Variants of a minibinder against HynD

A phenylalanine on a strand of HynD, a protein from Desulfovibrionaceae, sits at the heart of the largely hydrophobic site that this 80-residue minibinder covers. Nothing here has been assayed: the structures and all effects on binding are a model's predictions.

Target sequence: MCLATPCKIVEFEDDDVARVQVGDSETFIKCVVMLLPEKPAIGEYVLVHAGFAINVVEEEEARKTIALLEEMTELTGVKPVGNTAFDLSE

Starting binder: SRMIILNLINILQFMARQGMNIKVPMENALRWIIREPGIRDQGIKREARRILREAKAARPHEYLGVLEKVVRLLREIANQ

Modelled complex:
């Protein structure tokens, strides 16, 4: 059971690896985008699980989700990035 | 590497359990197997191409059957 924070594509490190911003935070991670039907553009939001981008999320939907998760963090103290630790050490 | 193979199995099964459409993810995983130079076994490449043709033709109710074949192939790769 994971709380997935939408992540914003900020750059590509190569054809298959994107650097993404977790929500509105100062946290950046890497993910593989090869499972998506089309290569996402810089500025688009994706959901990331197990080091892979699995969905593109519309910007308005992403912003609502980020705001909701931020609100939940303030009420509960639980960070919006769940148990989906990303490990791209290959 | 073995790590990326195991992660690929995990993500495909996760997406299926979440009810996500796994057709394109399965096709893209198979395309990766076919093109990955670190995977040298031509029998595996041939099987990946066969499963890819099946995945392209599959209807939604057949996706889990195709997924089982993709996962089995990935486990075979991981055991080499």
């Amino acid at each position: 059971m994971c709380l997935a924070t939408p992540c914003k594509i900020v750059e590509f490190e190569d054809d298959d690896v994107a650097r993404v911003q977790v929500g509105d935070s100062e946290t950046f991670i890497k993910c593989v985008v090869m499972l998506l039907p089309e290569k996402p553009a810089i500025g688009e939001y994706v959901l990331v699980h197990a080091g892979f981008a699995i969905n593109v999320v519309e910007e308005e939907e992403a912003r609502k989700t980020i705001a909701l998760l931020e609100e939940m963090t303030e009420l509960t103290g639980v960070k919006p990035v769940g148990n989906t630790a990303f490990d791209l050490s290959e | 590497s073995r790590m990326i193979i195991l992660n690929l199995i995990n993500i495909l099964q996760f997406m299926a359990r979440q009810g996500m459409n796994i057709k394109v993810p399965m096709e893209n995983a198979l395309r990766w197997i076919i093109r990955e130079p670190g995977i040298r076994d031509q029998g595996i490449k041939r099987e990946a191409r066969r499963i890819l043709r099946e995945a392209k033709a599959a209807r939604p109710h057949e996706y889990l059957g195709v997924l089982e074949k993709v996962v089995r192939l990935l486990r075979e790769i991981a055991n080499q």

That phenylalanine, F52, is flanked on the target by H49 and I54, with a loop running from M34 to P37 nearby. The binder lays helix 1 across the strand residues and brings helix 2 against the loop. Mutations are always in the binder, and the residues they contact are the target's. Each variant is built on the incumbent, the best design so far.

1. N28H replaces a helix 2 asparagine that hydrogen-bonds to the backbone of target M34 and L36. The mutation is predicted to be deleterious. No reliable pose emerges; perhaps the rigid imidazole cannot reproduce the amide's bonding geometry.

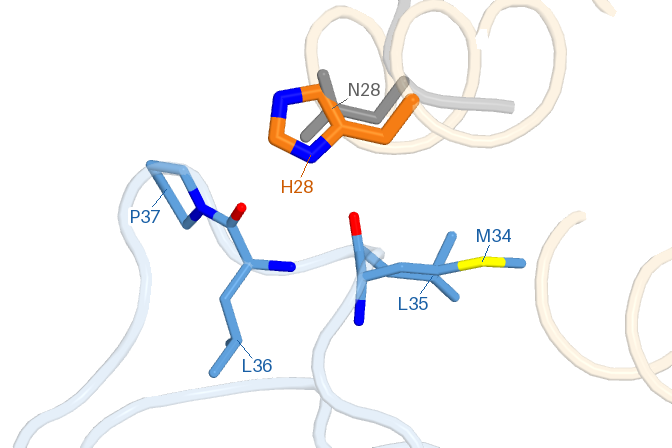
N28H beside target M34, L35, L36 and P37, with the old side chain gray, the new one orange and target residues blue. Each close-up shows one of several predicted models, with close polar atoms joined by dashes; some don't hold up in repeat predictions, and the text doesn't count them.

2. I4E, I11V and M15R all alter helix 1, where I4 grazes target F52 and E90, I11 nestles among L35, H49, F52 and I54, and M15 rests on I54. The variant is less likely to bind, by the model. Its placement is uncertain, and either new charge, or the shorter valine, could disturb the nonpolar contacts.

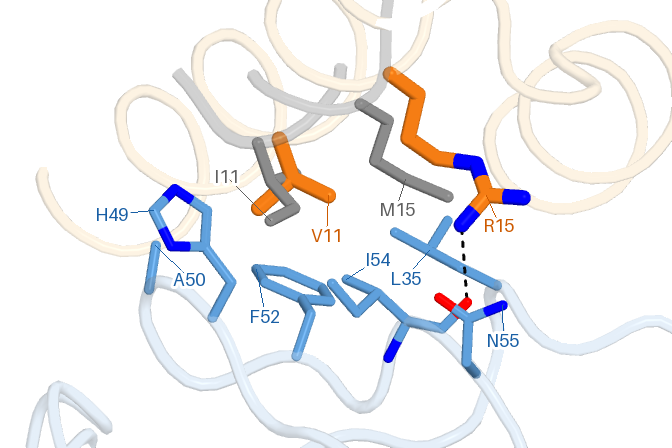
I11V and M15R with target L35, H49, F52 and I54.

3. S1Y, M20D and V24Y change residues that respectively brush target E90, lean on I54 and meet P37. Together they are expected to hurt. The model cannot settle on a complex; a carboxylate by I54 and crowding at P37 are both plausible causes.

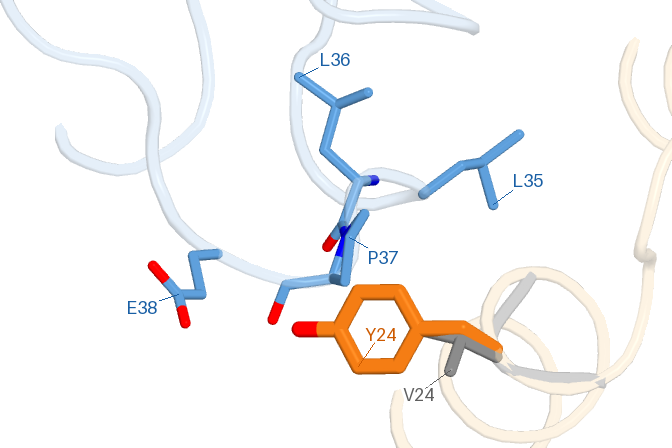
V24Y, overlaid on the incumbent's pose, near target L35, L36, P37 and E38.

4. I11Y, F14I and N28T alter the isoleucine over target F52, the ring against H49 and the amide bonded to the loop backbone. This combination is inferior by the score. It yields no dependable structure. Threonine may be too short to reach the backbone, but its effect cannot be separated from the others.

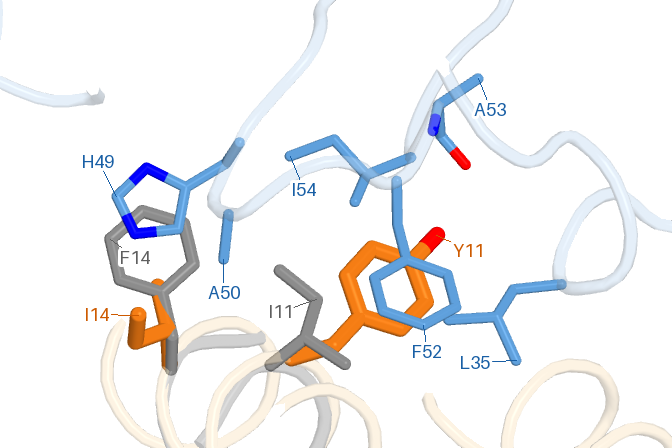
I11Y and F14I, overlaid on the incumbent's pose, with target L35, H49, F52 and I54.

5. V24W puts an indole where a helix 2 valine touches target P37. The change is predicted to be deleterious, so the starting design remains the incumbent. The binder is not placed with confidence, possibly because there is little room beside the proline.

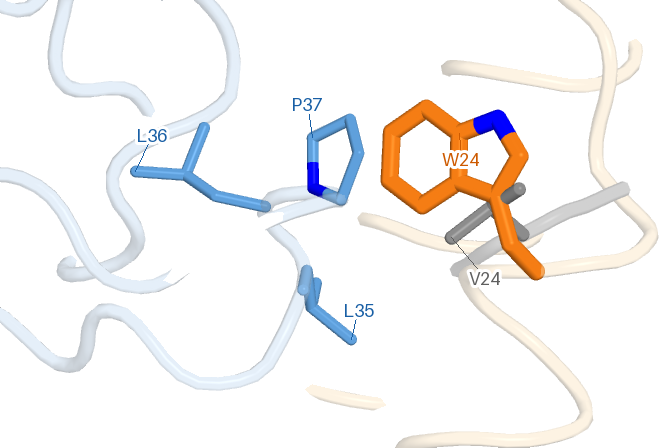
V24W next to target L35, L36 and P37.

6. I4F replaces the helix 1 isoleucine that only skims target F52 and E90. It is predicted to be strongly beneficial, and this variant becomes the incumbent. F4 packs against target M34 and F52, and binder R35 gains a salt bridge to target D16. The longer, flat side chain probably reaches hydrophobic surface that isoleucine leaves uncovered, and both methionine and phenylalanine are good partners for an aromatic ring.

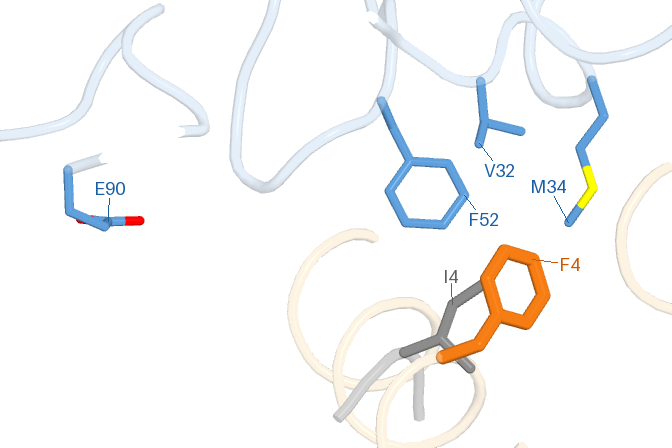
I4F among target V32, M34, F52 and E90.

7. F4W, L8M and F14G change that ring, the leucine lying on target M34, L35 and F52, and the phenylalanine against H49. The variant is far inferior by the score. No trustworthy pose results. Glycine removes a side chain and tends to destabilize helices, though either other mutation could contribute.

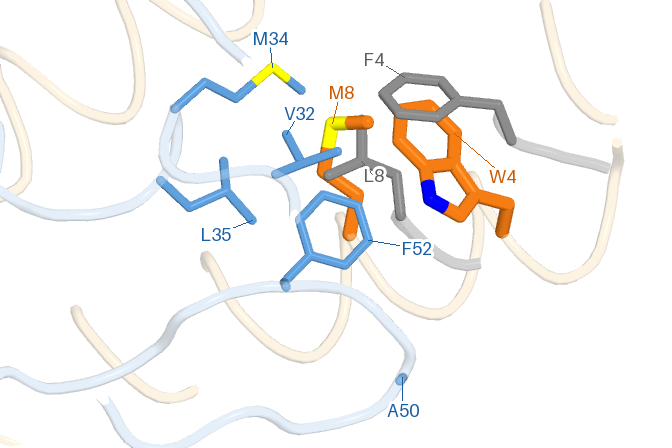
F4W and L8M with target V32, M34, L35 and F52.

8. I11M, F14D and N28D replace the residues facing, in turn, the target's F52 patch, H49 and loop backbone. They are expected to hurt badly. The binding mode is unresolved, but charged aspartate cannot donate hydrogen bonds as asparagine does, and it is a poor substitute for an aromatic ring.

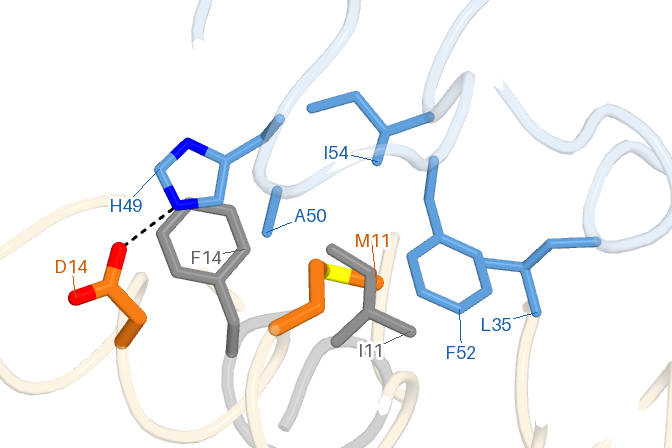
I11M and F14D facing target L35, H49, F52 and I54.

9. L8Y, F14T and R35Y affect the leucine between target M34, L35 and F52, the contact with H49, and the salt bridge to D16. By the model, the variant is much less likely to bind. It has no well-defined pose; tyrosine may overfill the leucine's space, while threonine may cover too little of H49.

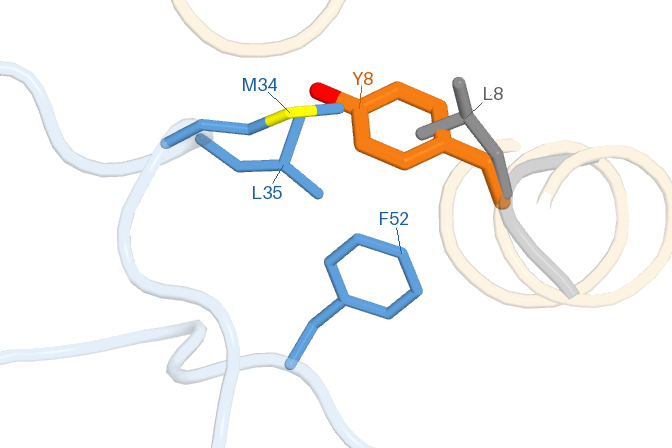
L8Y, overlaid on the incumbent's pose, with target M34, L35 and F52.

10. L8W, M15Y and A29K enlarge the same leucine, the methionine on target I54, and a helix 2 alanine just within reach of L35. The set is predicted to be severely deleterious. With no reliable complex to inspect, crowding is only a reasonable guess.

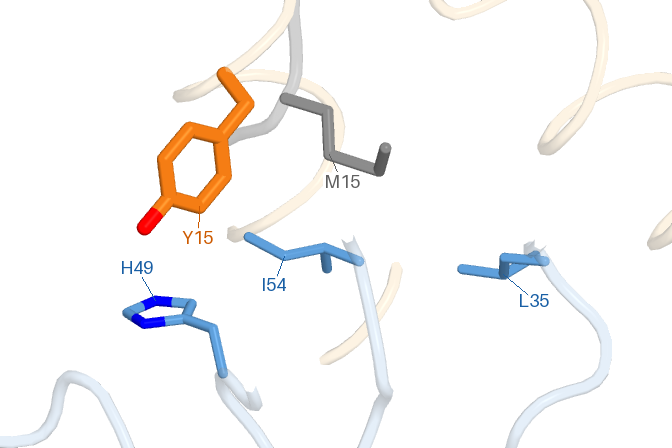
M15Y, overlaid on the incumbent's pose, near target L35, H49 and I54.

11. I11D introduces a carboxylate where isoleucine contacts target L35, H49, F52 and I54. The result is far inferior by the score. D11 hydrogen-bonds to H49 and touches H49, A50 and F52, but the binder shifts and loses its salt bridge to target D16. The hydrogen bond probably cannot repay the cost of stripping water from a charge in such nonpolar surroundings.

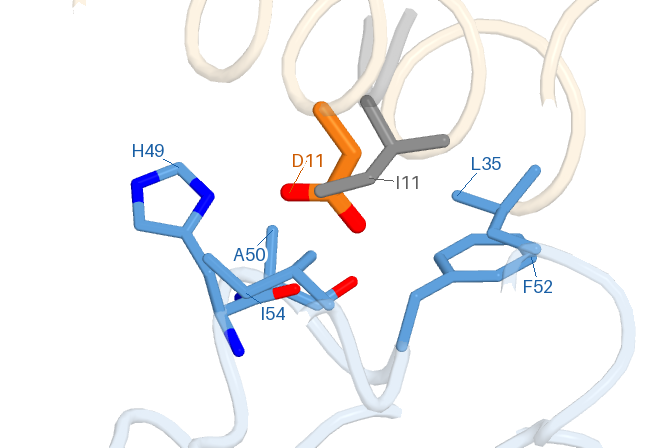
I11D among target L35, H49, A50, F52 and I54.

12. F14Y, M20I and N28I modify the partners of target H49, I54 and the loop backbone, respectively. They are expected to hurt greatly. The model finds no convincing arrangement. Isoleucine's side chain cannot hydrogen-bond, which makes N28I a suspect, although it is not tested alone.

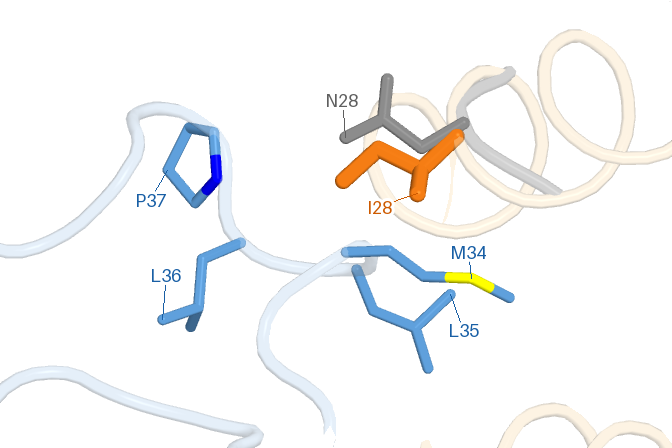
N28I, overlaid on the incumbent's pose, along target M34 to P37.

13. M15V, V24W and R35H change the residues that meet target I54, P37 and D16. This variant is much less likely to bind, by the model, and its position is uncertain. V24W is already unfavorable alone in variant 5, so it plausibly accounts for part of the loss.

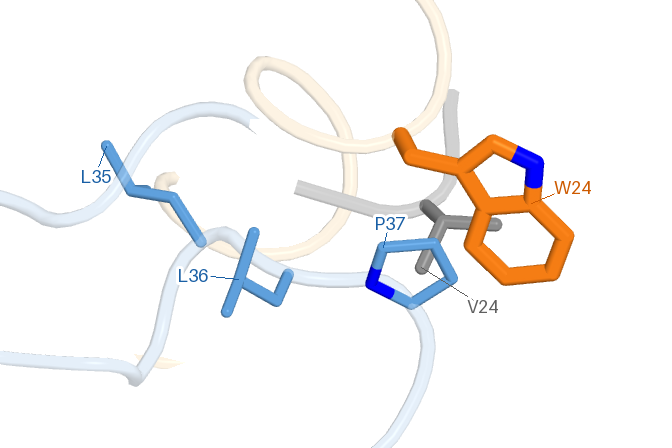
V24W with target L35, L36 and P37.

14. L8I swaps the leucine on target M34, L35 and F52 for its isomer. The mutation is predicted to be strongly deleterious. I8 keeps M34 and F52 but loses L35. Branching closer to the backbone seems to spoil the fit, suggesting that shape matters here as well as hydrophobicity.

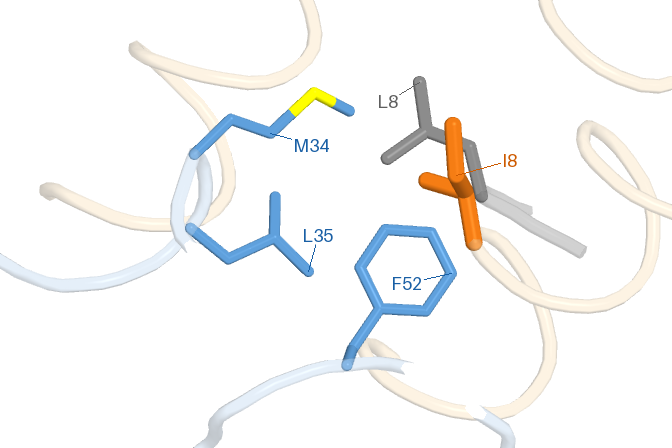
L8I against target M34, L35 and F52.

15. I11A, N21D and N28R trim the isoleucine on target L35, H49, F52 and I54, charge a loop residue with no lasting contact, and lengthen the side chain bonded to the M34 and L36 backbone. The variant is superior by the score and becomes the incumbent, carrying all three along with F4. R28 keeps those backbone bonds and adds packing on M34 and L35, A11 touches only F52, and D21 stays free. Binder N7 and N10 now meet target A50, and N10 hydrogen-bonds to H49, while the salt bridge to D16 disappears. Alanine may let helix 1 settle closer, and arginine's long stem may cover the loop better, but no single mutation can be credited.

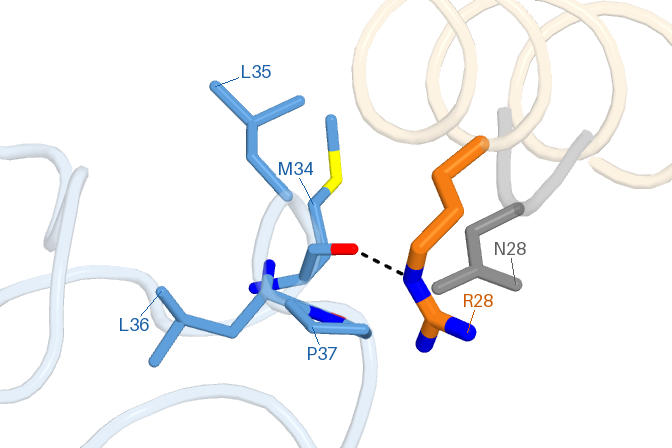
N28R alongside target M34, L35, L36 and P37.

16. R40K exchanges basic residues at a loop position with no persistent target contact. It is predicted to be neutral and is not kept. Lysine finds no steady partner either, which presumably explains the result.

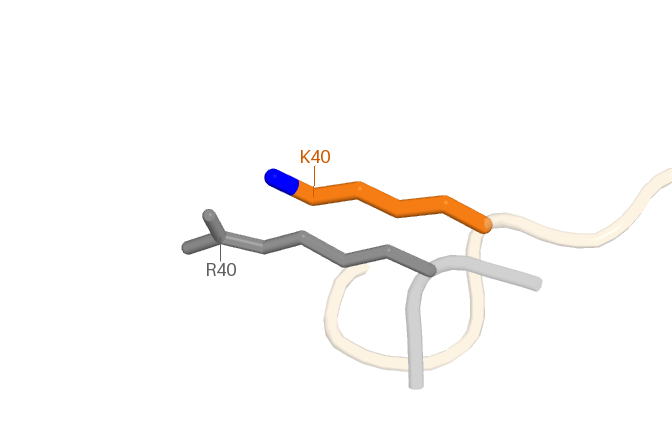
R40K, with no target residue near enough to draw.

17. F4M, F14P and Q18V replace the ring on target M34 and F52, the ring now on H49 and I54, and a glutamine with no regular contact. The combination is expected to hurt severely. No credible pose is obtained, perhaps because both rings are gone and proline disrupts helix 1.

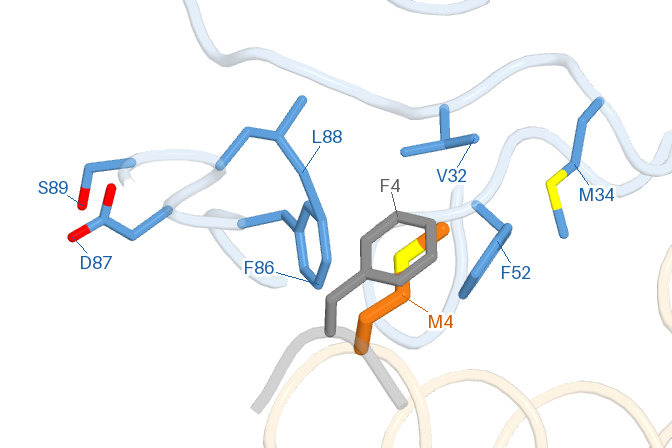
F4M with target V32, M34, F52 and F86 to S89.

18. M3Y changes a helix 1 methionine that has no stable hold on the target. The variant is about level by the score, so the incumbent stands. Y3 also makes no steady contact, and a new hydrogen bond from binder S1 to target E90 brings no evident benefit.

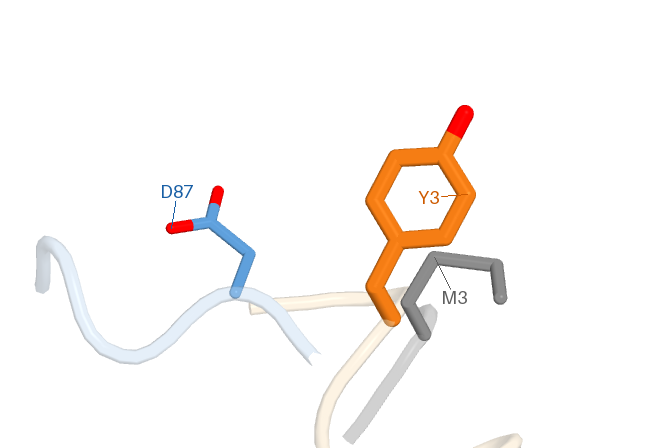
M3Y near target D87.

The best design is variant 15, which carries I4F, I11A, N21D and N28R. It is far superior to the start by the score, and its interface is predicted with confidence.

Final binder: SRMFILNLINALQFMARQGMDIKVPMERALRWIIREPGIRDQGIKREARRILREAKAARPHEYLGVLEKVVRLLREIANQ

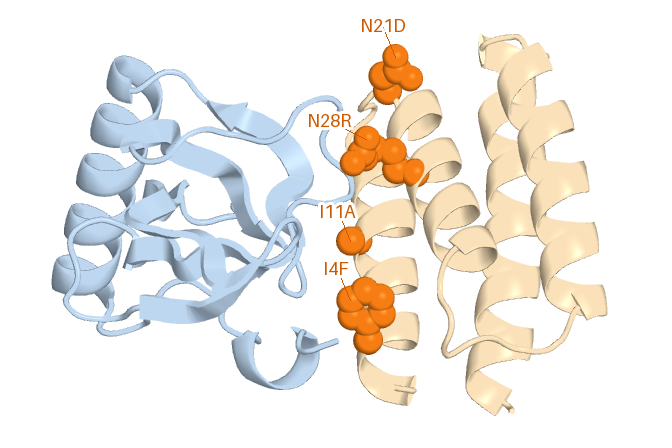
The final complex, with the target pale blue, the binder pale orange and side chains that differ from the start as orange spheres.

The predictions favor a closely fitted hydrophobic face over target M34, L35 and F52. The clearest evidence is for phenylalanine at binder position 4 and leucine at 8. Alanine at 11 and arginine at 28 are favored in combination, alongside N21D, with position 28 hydrogen-bonding to the target's loop backbone while lying along M34 and L35. Around this core, binder N7, N10 and F14 cover target H49 and A50, binder M15 and M20 cover I54, and binder W32 rests on M34, though none is tested singly. A compact valine at 24 suits target P37.

The model disfavors a negative charge at 11, isoleucine at 8, histidine at 28 and a bulky ring at 24, and every combination that replaces F14 fares worse. The salt bridge to target D16 appears dispensable, and the mutations at 3 and 40, off the interface, make little predicted difference.